The starting design was a 77-residue minibinder modelled against a Streptomyces methyltransferase sequence, possibly a single domain of the enzyme.

Target: MAQTHPVPSGAGTLLLCRLLEWLPDEDAVLTLAEAAAAIPADGALVLVEQVEAADPDDIDAALHHLRLTAAFGSGLRSVKDVTALAERAGLTVRAGRDVGWDHRLWVLAPTA

Starting design: GEQVFQLGDLTIKFNAEDVVEPENSRKRIITAPVEVILDGRRFRGTPINAYQPLDENDEPDAPPVFKFALEEIPPNQ

Predicted complex (target, then binder):
Amino acid sequence: MAQTHPVPSGAGTLLLCRLLEWLPDEDAVLTLAEAAAAIPADGALVLVEQVEAADPDDIDAALHHLRLTAAFGSGLRSVKDVTALAERAGLTVRAGRDVGWDHRLWVLAPTA
Amino acid sequence: GEQVFQLGDLTIKFNAEDVVEPENSRKRIITAPVEVILDGRRFRGTPINAYQPLDENDEPDAPPVFKFALEEIPPNQ
């Protein structure tokens, strides 16, 4: 079931879009941790990432993943793996939903 | 002109004219605020760091940096 967490109306929300696929795990965690530190306790991080393709025969997604791995040591990740990176970085998932084209949106908050 | 990225109820609108590649910078940079629509609410997205590093052939050579600070735009604006 998709869960919606309201994004705060004032300043204090960051949007990171289609960024983590370019970063190896250690750099992705550092980037997420910097975002977590920049957000006030009642703020949010909206994270949008392309995740592993649902269709195992999606050749374009497989090539994209291989190119990311070869060039950057990174790649497309599962929902579970992105969530784990966020948790390692001091963020808690408040909501998540699929937004089409193998992209997922998370609303994250600093872990209390 | 206006460029629109849409995934479900997430929409990001920006002008192609606001994307620049300064001479000798090897970066493609968003220089002005974008409009973000999420859950039917409108936000101004100010770029904190929003650029794509490029090699000498204008091809990506490092991960992009896409960070926006969001501030909600009142509904009657």
């Amino acid at each position: 079931m998709a869960q919606t967490h309201p994004v705060p109306s004032g300043a204090g929300t960051l949007l990171l879009c289609r960024l983590l696929e370019w970063l190896p795990d250690e750099d992705a965690v550092l980037t997420l941790a910097e975002a977590a530190a920049a957000i006030p306790a009642d703020g949010a991080l909206v994270l949008v990432e392309q995740v592993e393709a649902a269709d195992p025969d999606d050749i374009d997604a497989a090539l994209h993943h291989l190119r990311l791995t070869a060039a950057f040591g990174s790649g497309l990740r599962s929902v579970k793996d992105v969530t784990a990176l966020a948790e390692r970085a001091g963020l808690t998932v408040r909501a998540g939903r699929d937004v089409g084209w193998d992209h997922r949106l998370w609303v994250l908050a600093p872990t209390a | 002109g206006e460029q629109v990225f849409q995934l479900g109820d997430l929409t990001i609108k920006f002008n192609a004219e606001d994307v620049v590649e300064p001479e000798n910078s090897r970066k493609r940079i968003i220089t002005a605020p974008v409009e973000v629509i999420l859950d039917g609410r409108r936000f101004r997205g100010t770029p904190i760091n929003a650029y794509q590093p490029l090699d000498e052939n204008d091809e990506p050579d490092a991960p992009p940096v896409f960070k926006f600070a969001l501030e909600e735009i009142p509904p009657n604006q």

All structures and binding outcomes here were computed rather than measured.

The binder's sixth strand lay alongside a target strand, with binder F68 and L70 making backbone hydrogen bonds to target L15 and T13. Binder G8 made another to target V99. Binder L7 rested against target V99 and H103, while binder L10 and L38 met target L105 and V46. Binder D9 and D39 formed salt bridges with target R97, binder R41 and F43 held the target loop at V7, and a proline-rich binder loop covered target W22.

Each variant was compared with its parent, the best design up to that point.

## Variant 1: L7S/K67L

Given L7S/K67L, the variant was expected to fall short of the parent in binding. Binder L7 had lain against target V99 and H103, and binder K67 against target L16. The variant could not be placed reliably. Small, polar serine may have covered the valine poorly, but the substitutions were not tested separately.

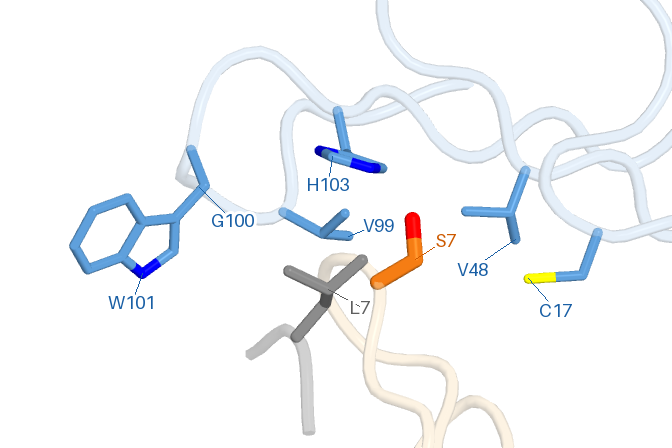
L7S is laid onto the parent's pose near target V99 and H103, with the old side chain gray, the new one orange and target residues blue. These views use one predicted model apiece and draw its polar contacts as dashes; some don't hold up in repeat predictions, and the text doesn't count them.

## Variant 2: L10A/L38K

L10A/L38K was predicted to destabilize the complex. These binder leucines, on the second and fourth strands, had contacted target L105 and V46. No dependable pose emerged, though shortening one leucine and putting a charge in place of the other would plausibly suit this nonpolar surface badly.

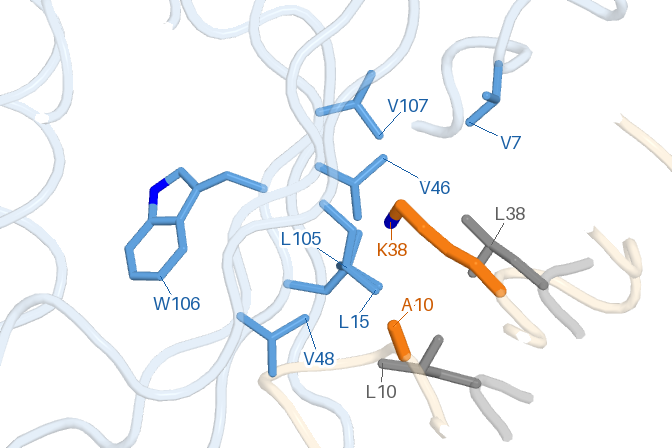
L38K and L10A are overlaid on the parent's pose beside target V46, V48 and L105.

## Variant 3: F66D/E72H

The F66D/E72H variant was expected to bind more weakly than the parent. On the binder's sixth strand, F66 had grazed target L15, L16 and C17, and E72 had rested on target S9. The new arrangement was uncertain. One possible cost was bringing aspartate, which is hard to strip of water, near nonpolar side chains.

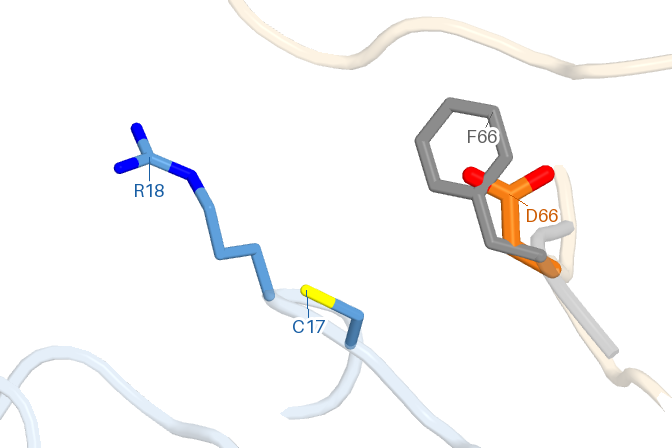
F66D is shown with target C17 and R18.

## Variant 4: K13R/K67A

In silico, the affinity of K13R/K67A improved greatly over the parent. Binder position 13 made no steady target contact with either side chain. Binder K67 had pressed against target L16, whereas alanine only brushed target L15 and L16. Elsewhere, binder D61 gained a salt bridge and a backbone hydrogen bond to target R67, and binder P63 left target W22.

Removing a long, charged side chain may have let the paired strands settle together, although a contribution from K13R could not be excluded. Both substitutions were carried forward.

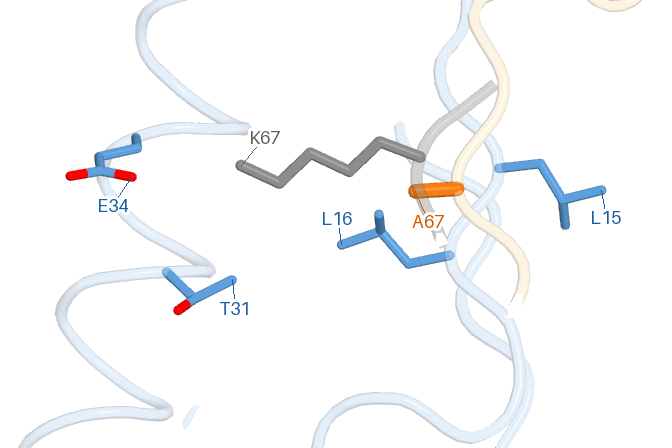
K67A is shown with target L15, L16, T31 and E34.

## Variant 5: D9L/L70P

D9L/L70P brought a large predicted loss in affinity relative to the new parent. Binder D9 had paired with target R97, while binder L70 had hydrogen-bonded to the backbone of target T13 and touched target L15. The variant had no reliable pose. Either change could have hurt: leucine cannot form a salt bridge, and proline lacks the amide hydrogen used in strand pairing.

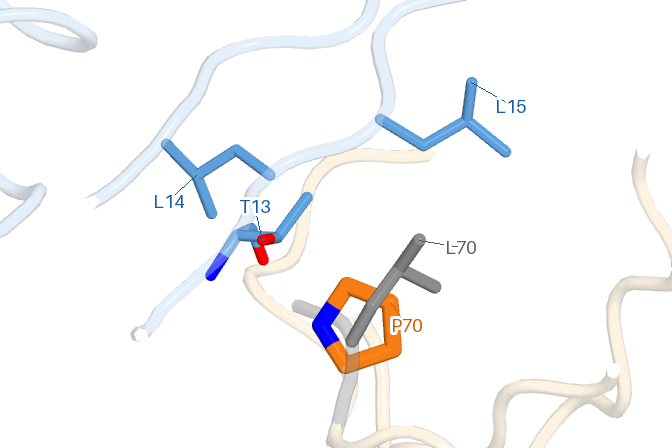
L70P is placed on the parent's pose beside target T13, L14 and L15.

## Variant 6: I12L/R41F

With I12L/R41F in the binder, affinity was predicted to fall sharply. Binder position 12 lost its light touch on target L15. Binder R41 had donated a hydrogen bond to the backbone of target V7; phenylalanine instead lay along target Q3 through P6. Binder L38 and I48 gained contacts, but binder F5 left target C17, and binder L7 and G8 lost their hold on target V99. The added packing apparently did not repay these losses.

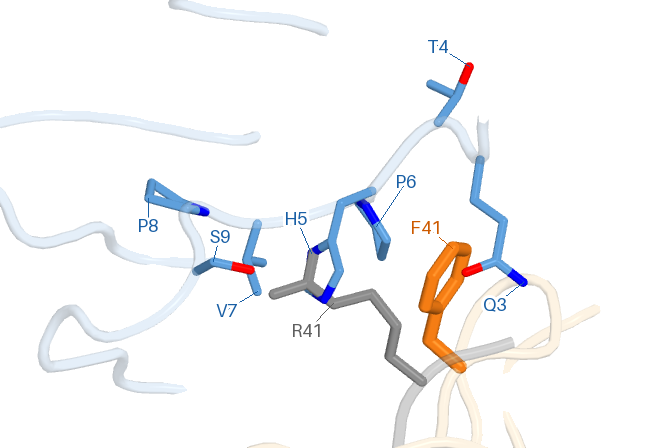
R41F is shown along target Q3 through S9.

## Variant 7: F5V/G8L

Given F5V/G8L, the variant was expected to bind far less well than the parent. On the binder's first strand, valine failed to keep F5's contact with target C17. Binder L8 retained the backbone bond to target V99 and added packing on target V99, G100 and W101. The lost ring may have mattered, or the loop may have needed glycine's conformational freedom.

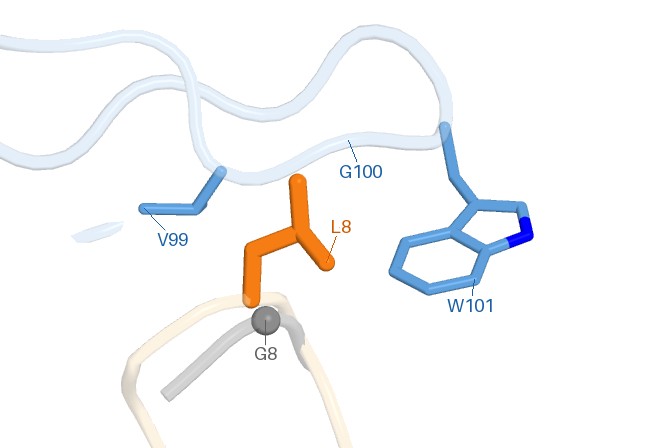
G8L is shown with target V99, G100 and W101.

## Variant 8: L7G/L10F

L7G/L10F strongly destabilized the modelled complex. Binder L7 had covered target V99 and H103, but glycine scarcely reached the valine. Binder F10 sat more firmly on target V48 than leucine had. Although some packing appeared elsewhere, the salt bridges from binder D9 and D61 to target R97 and R67 disappeared. Redistributing bulk between these strands probably shifted the binder's seating.

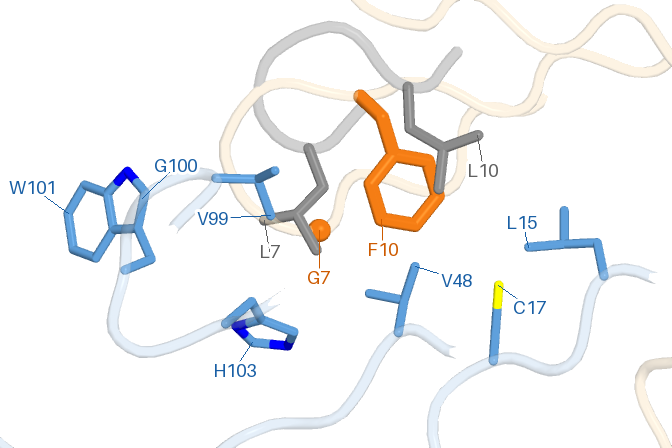
L10F and L7G are shown with target L15, V48, V99 and H103.

## Variant 9: D39Y/R41K

Weaker binding than the parent's was expected for D39Y/R41K. Binder Y39 exchanged the salt bridge with target R97 for packing on target H5, P6, R97 and L105, plus a backbone hydrogen bond to that histidine. Binder K41 kept the bond to target V7 and also reached target H5 and S9. However, binder F5 left target C17 and binder G8 lost its bond to target V99, suggesting that one region gained at another's expense.

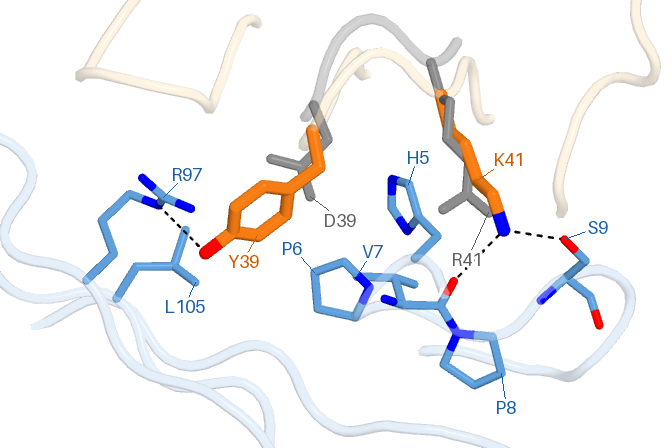
D39Y and R41K are shown with target H5, V7, S9, R97 and L105.

## Variant 10: G8Y/L38M

The computed affinity of G8Y/L38M declined steeply relative to the parent. Binder M38 met target V46 as leucine had. Binder Y8 lay on target V99 and G100 without glycine's backbone bond, and neighbouring binder L7 lost target V99. Binder I48 gained contact with target V7 and P8. As with G8L, a large side chain may have been awkward in this loop.

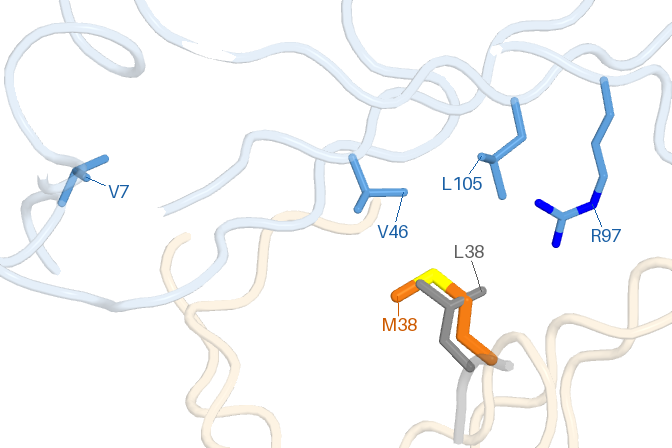
L38M is shown with target V7, V46, R97 and L105.

## Variant 11: D39L/V65I

For D39L/V65I, the prediction was a large loss in affinity. Binder L39 touched target R97 and L105 but could not replace aspartate's salt bridge. Binder position 65 moved from target L19 to W22. Binder D61 also lost its bonds to target R67, and binder L7 left target V99. Nonpolar contact seemed a poor exchange for charge pairing, though V65I may have shared the cost.

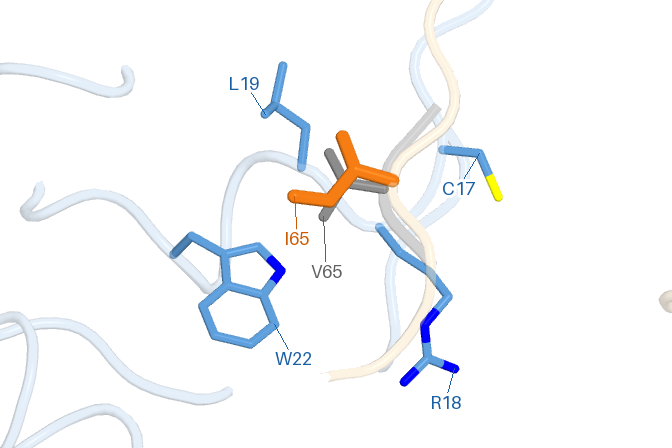
V65I is shown with target C17, R18, L19 and W22.

## Variant 12: R41I/E72L

With R41I/E72L, the binder's affinity was expected to drop substantially. Binder R41 had bonded to target V7, and binder E72 had skimmed target S9 and G10; neither replacement held a steady contact. Binder L38 gained target L105, but binder F5 lost target C17 and binder D39 its salt bridge. These aliphatic side chains presumably offered little to the target loop's polar backbone.

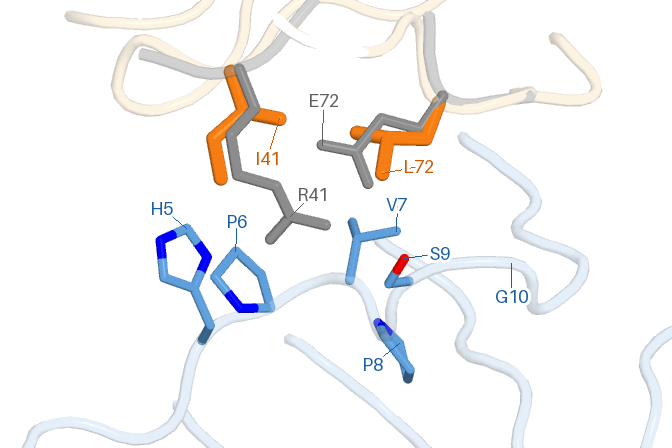
R41I and E72L are shown along target H5 through G10.

## Variant 13: V65Y/E72S

Given V65Y/E72S, predicted binding fell far short of the parent's. Binder Y65 extended valine's contact with target L19 to target R18, while binder S72 lost touch with the target. Binder P63 reached target H64, but the bonds from binder G8 and D61 to target V99 and R67 were lost. The larger ring may have displaced the nearby binder loop.

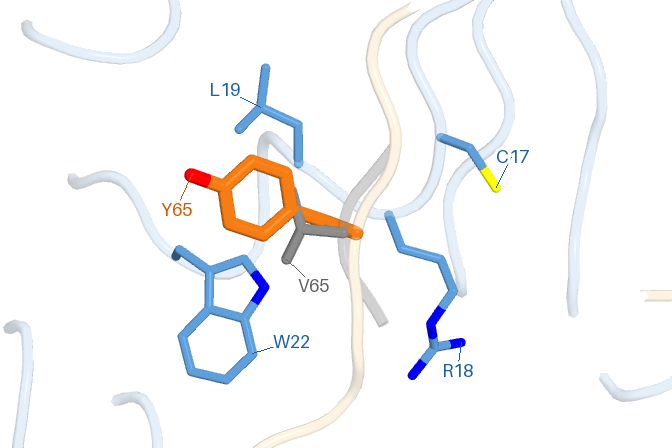
V65Y is shown with target C17, R18, L19 and W22.

## Variant 14: R41K/L70I

R41K/L70I was predicted to destabilize the complex severely. Binder I70 preserved leucine's backbone bond to target T13 and its packing on target T13 and L15, and binder L38 gained target L105. Binder K41 made no steady contact here, unlike in variant 9. Lysine may hold that loop less dependably than arginine, but the contacts did not fully explain so large a loss.

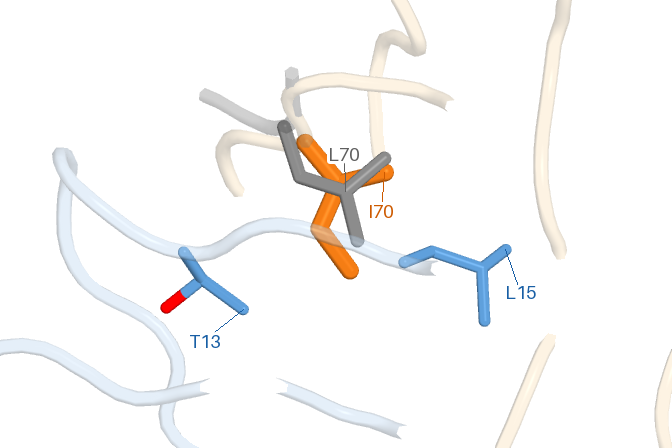
L70I is shown with target T13 and L15.

## Variant 15: L10R/F66A

The L10R/F66A variant was expected to bind much more weakly than the parent. In that parent, binder L10 lightly touched target L15 and V48, and binder F66 both rested on target C17 and bonded to its backbone. The variant's placement was unresolved. A charge beside nonpolar residues and the removal of a ring were both plausible penalties.

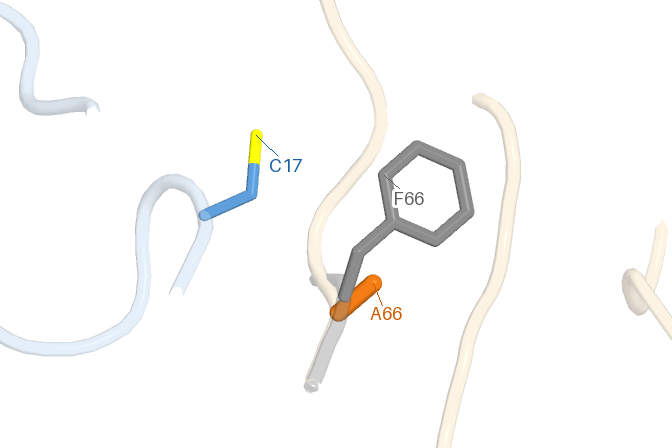
F66A is shown with target C17.

## Variant 16: R41H/F66I

In silico, affinity declined greatly with R41H/F66I. Binder I66 kept both the backbone bond and the packing at target C17, but the shorter binder H41 lost arginine's bond to target V7. Binder F5 also left target C17, and binder D61 released target R67. Preserving the strand pairing apparently was not enough when the surrounding contacts gave way.

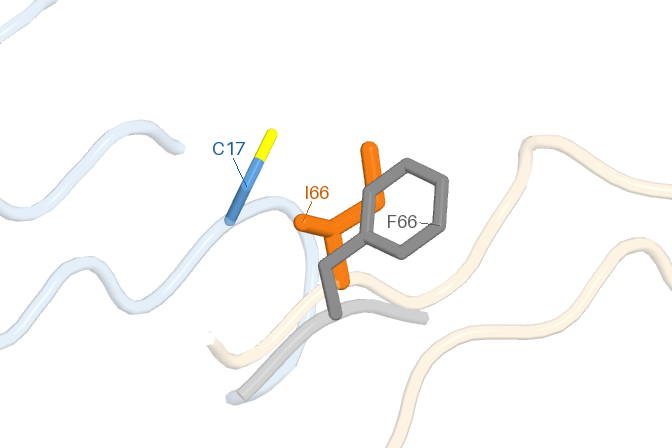
F66I is shown with target C17.

## Variant 17: A16D/Y51F

A16D/Y51F gave a predicted gain in affinity. Binder position 16 sat in a loop and position 51 on the fifth strand, and neither steadily touched the target before or after. The contacts did not explain the gain; an effect on the binder's own fold was possible. Both substitutions were carried forward.

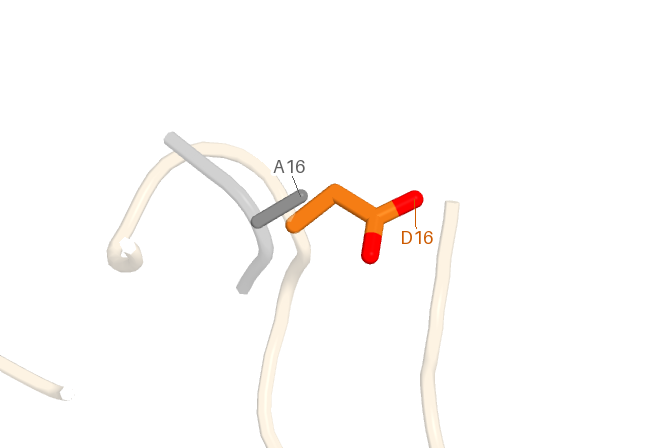
A16D is shown with no target residue close enough to draw.

## Variant 18: F14Y/F68L

With F14Y/F68L added, affinity was predicted to rise above the new parent's. Binder position 14, on the second strand, remained without a steady target contact. Binder L68 kept phenylalanine's backbone bond and packing at target L15, and binder F5 gained contact with target R18. The smaller leucine may have fitted better, although its effect was not isolated. Both substitutions were kept.

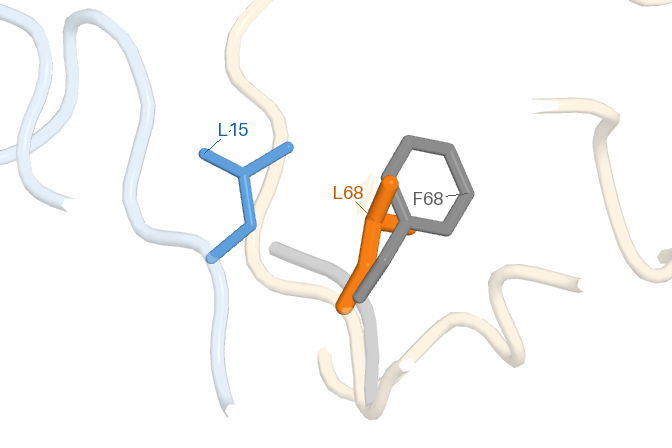
F68L is shown with target L15.

## The resulting design and the target's preferences

Variant 18 ranked best overall. It carried K13R/F14Y/A16D/Y51F/K67A/F68L and was predicted to bind far better than the start, with a confidently modelled interface.

Final design: GEQVFQLGDLTIRYNDEDVVEPENSRKRIITAPVEVILDGRRFRGTPINAFQPLDENDEPDAPPVFALALEEIPPNQ

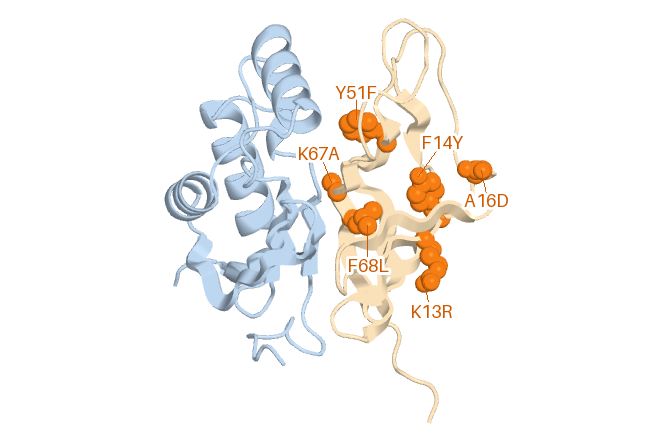
The whole final complex is shown with the target pale blue, the binder pale orange and side chains that differ from the start as orange spheres.

The predictions favored a binder strand paired with the target through its backbone, with binder F66, L68 and L70 facing target C17, L15 and T13. Large nonpolar side chains suited those positions, alongside a small alanine at binder position 67 and a compact valine at 65, against target R18, L19 and W22. Shape seemed to matter too, since variants with isoleucine at binder position 65, 66 or 70 all ranked far lower.

Around that strand, the favored designs kept hydrophobic binder F5 on target C17, binder L7 on target V99, binder L38 on target V46 and binder F43 on target V7. They retained glycine at binder position 8 and leucine at 10. Their polar anchors were the acidic binder D9 and D39 at target R97, and the long hydrogen-bond donor of binder R41 at the backbone of target V7.

Because substitutions came in pairs, each single-position preference remains an inference. Taken together, the predictions argued against proline in the paired strand, charges facing the nonpolar patches, shrinking binder F5 or L7, enlarging binder G8, and trading the polar anchors for extra packing.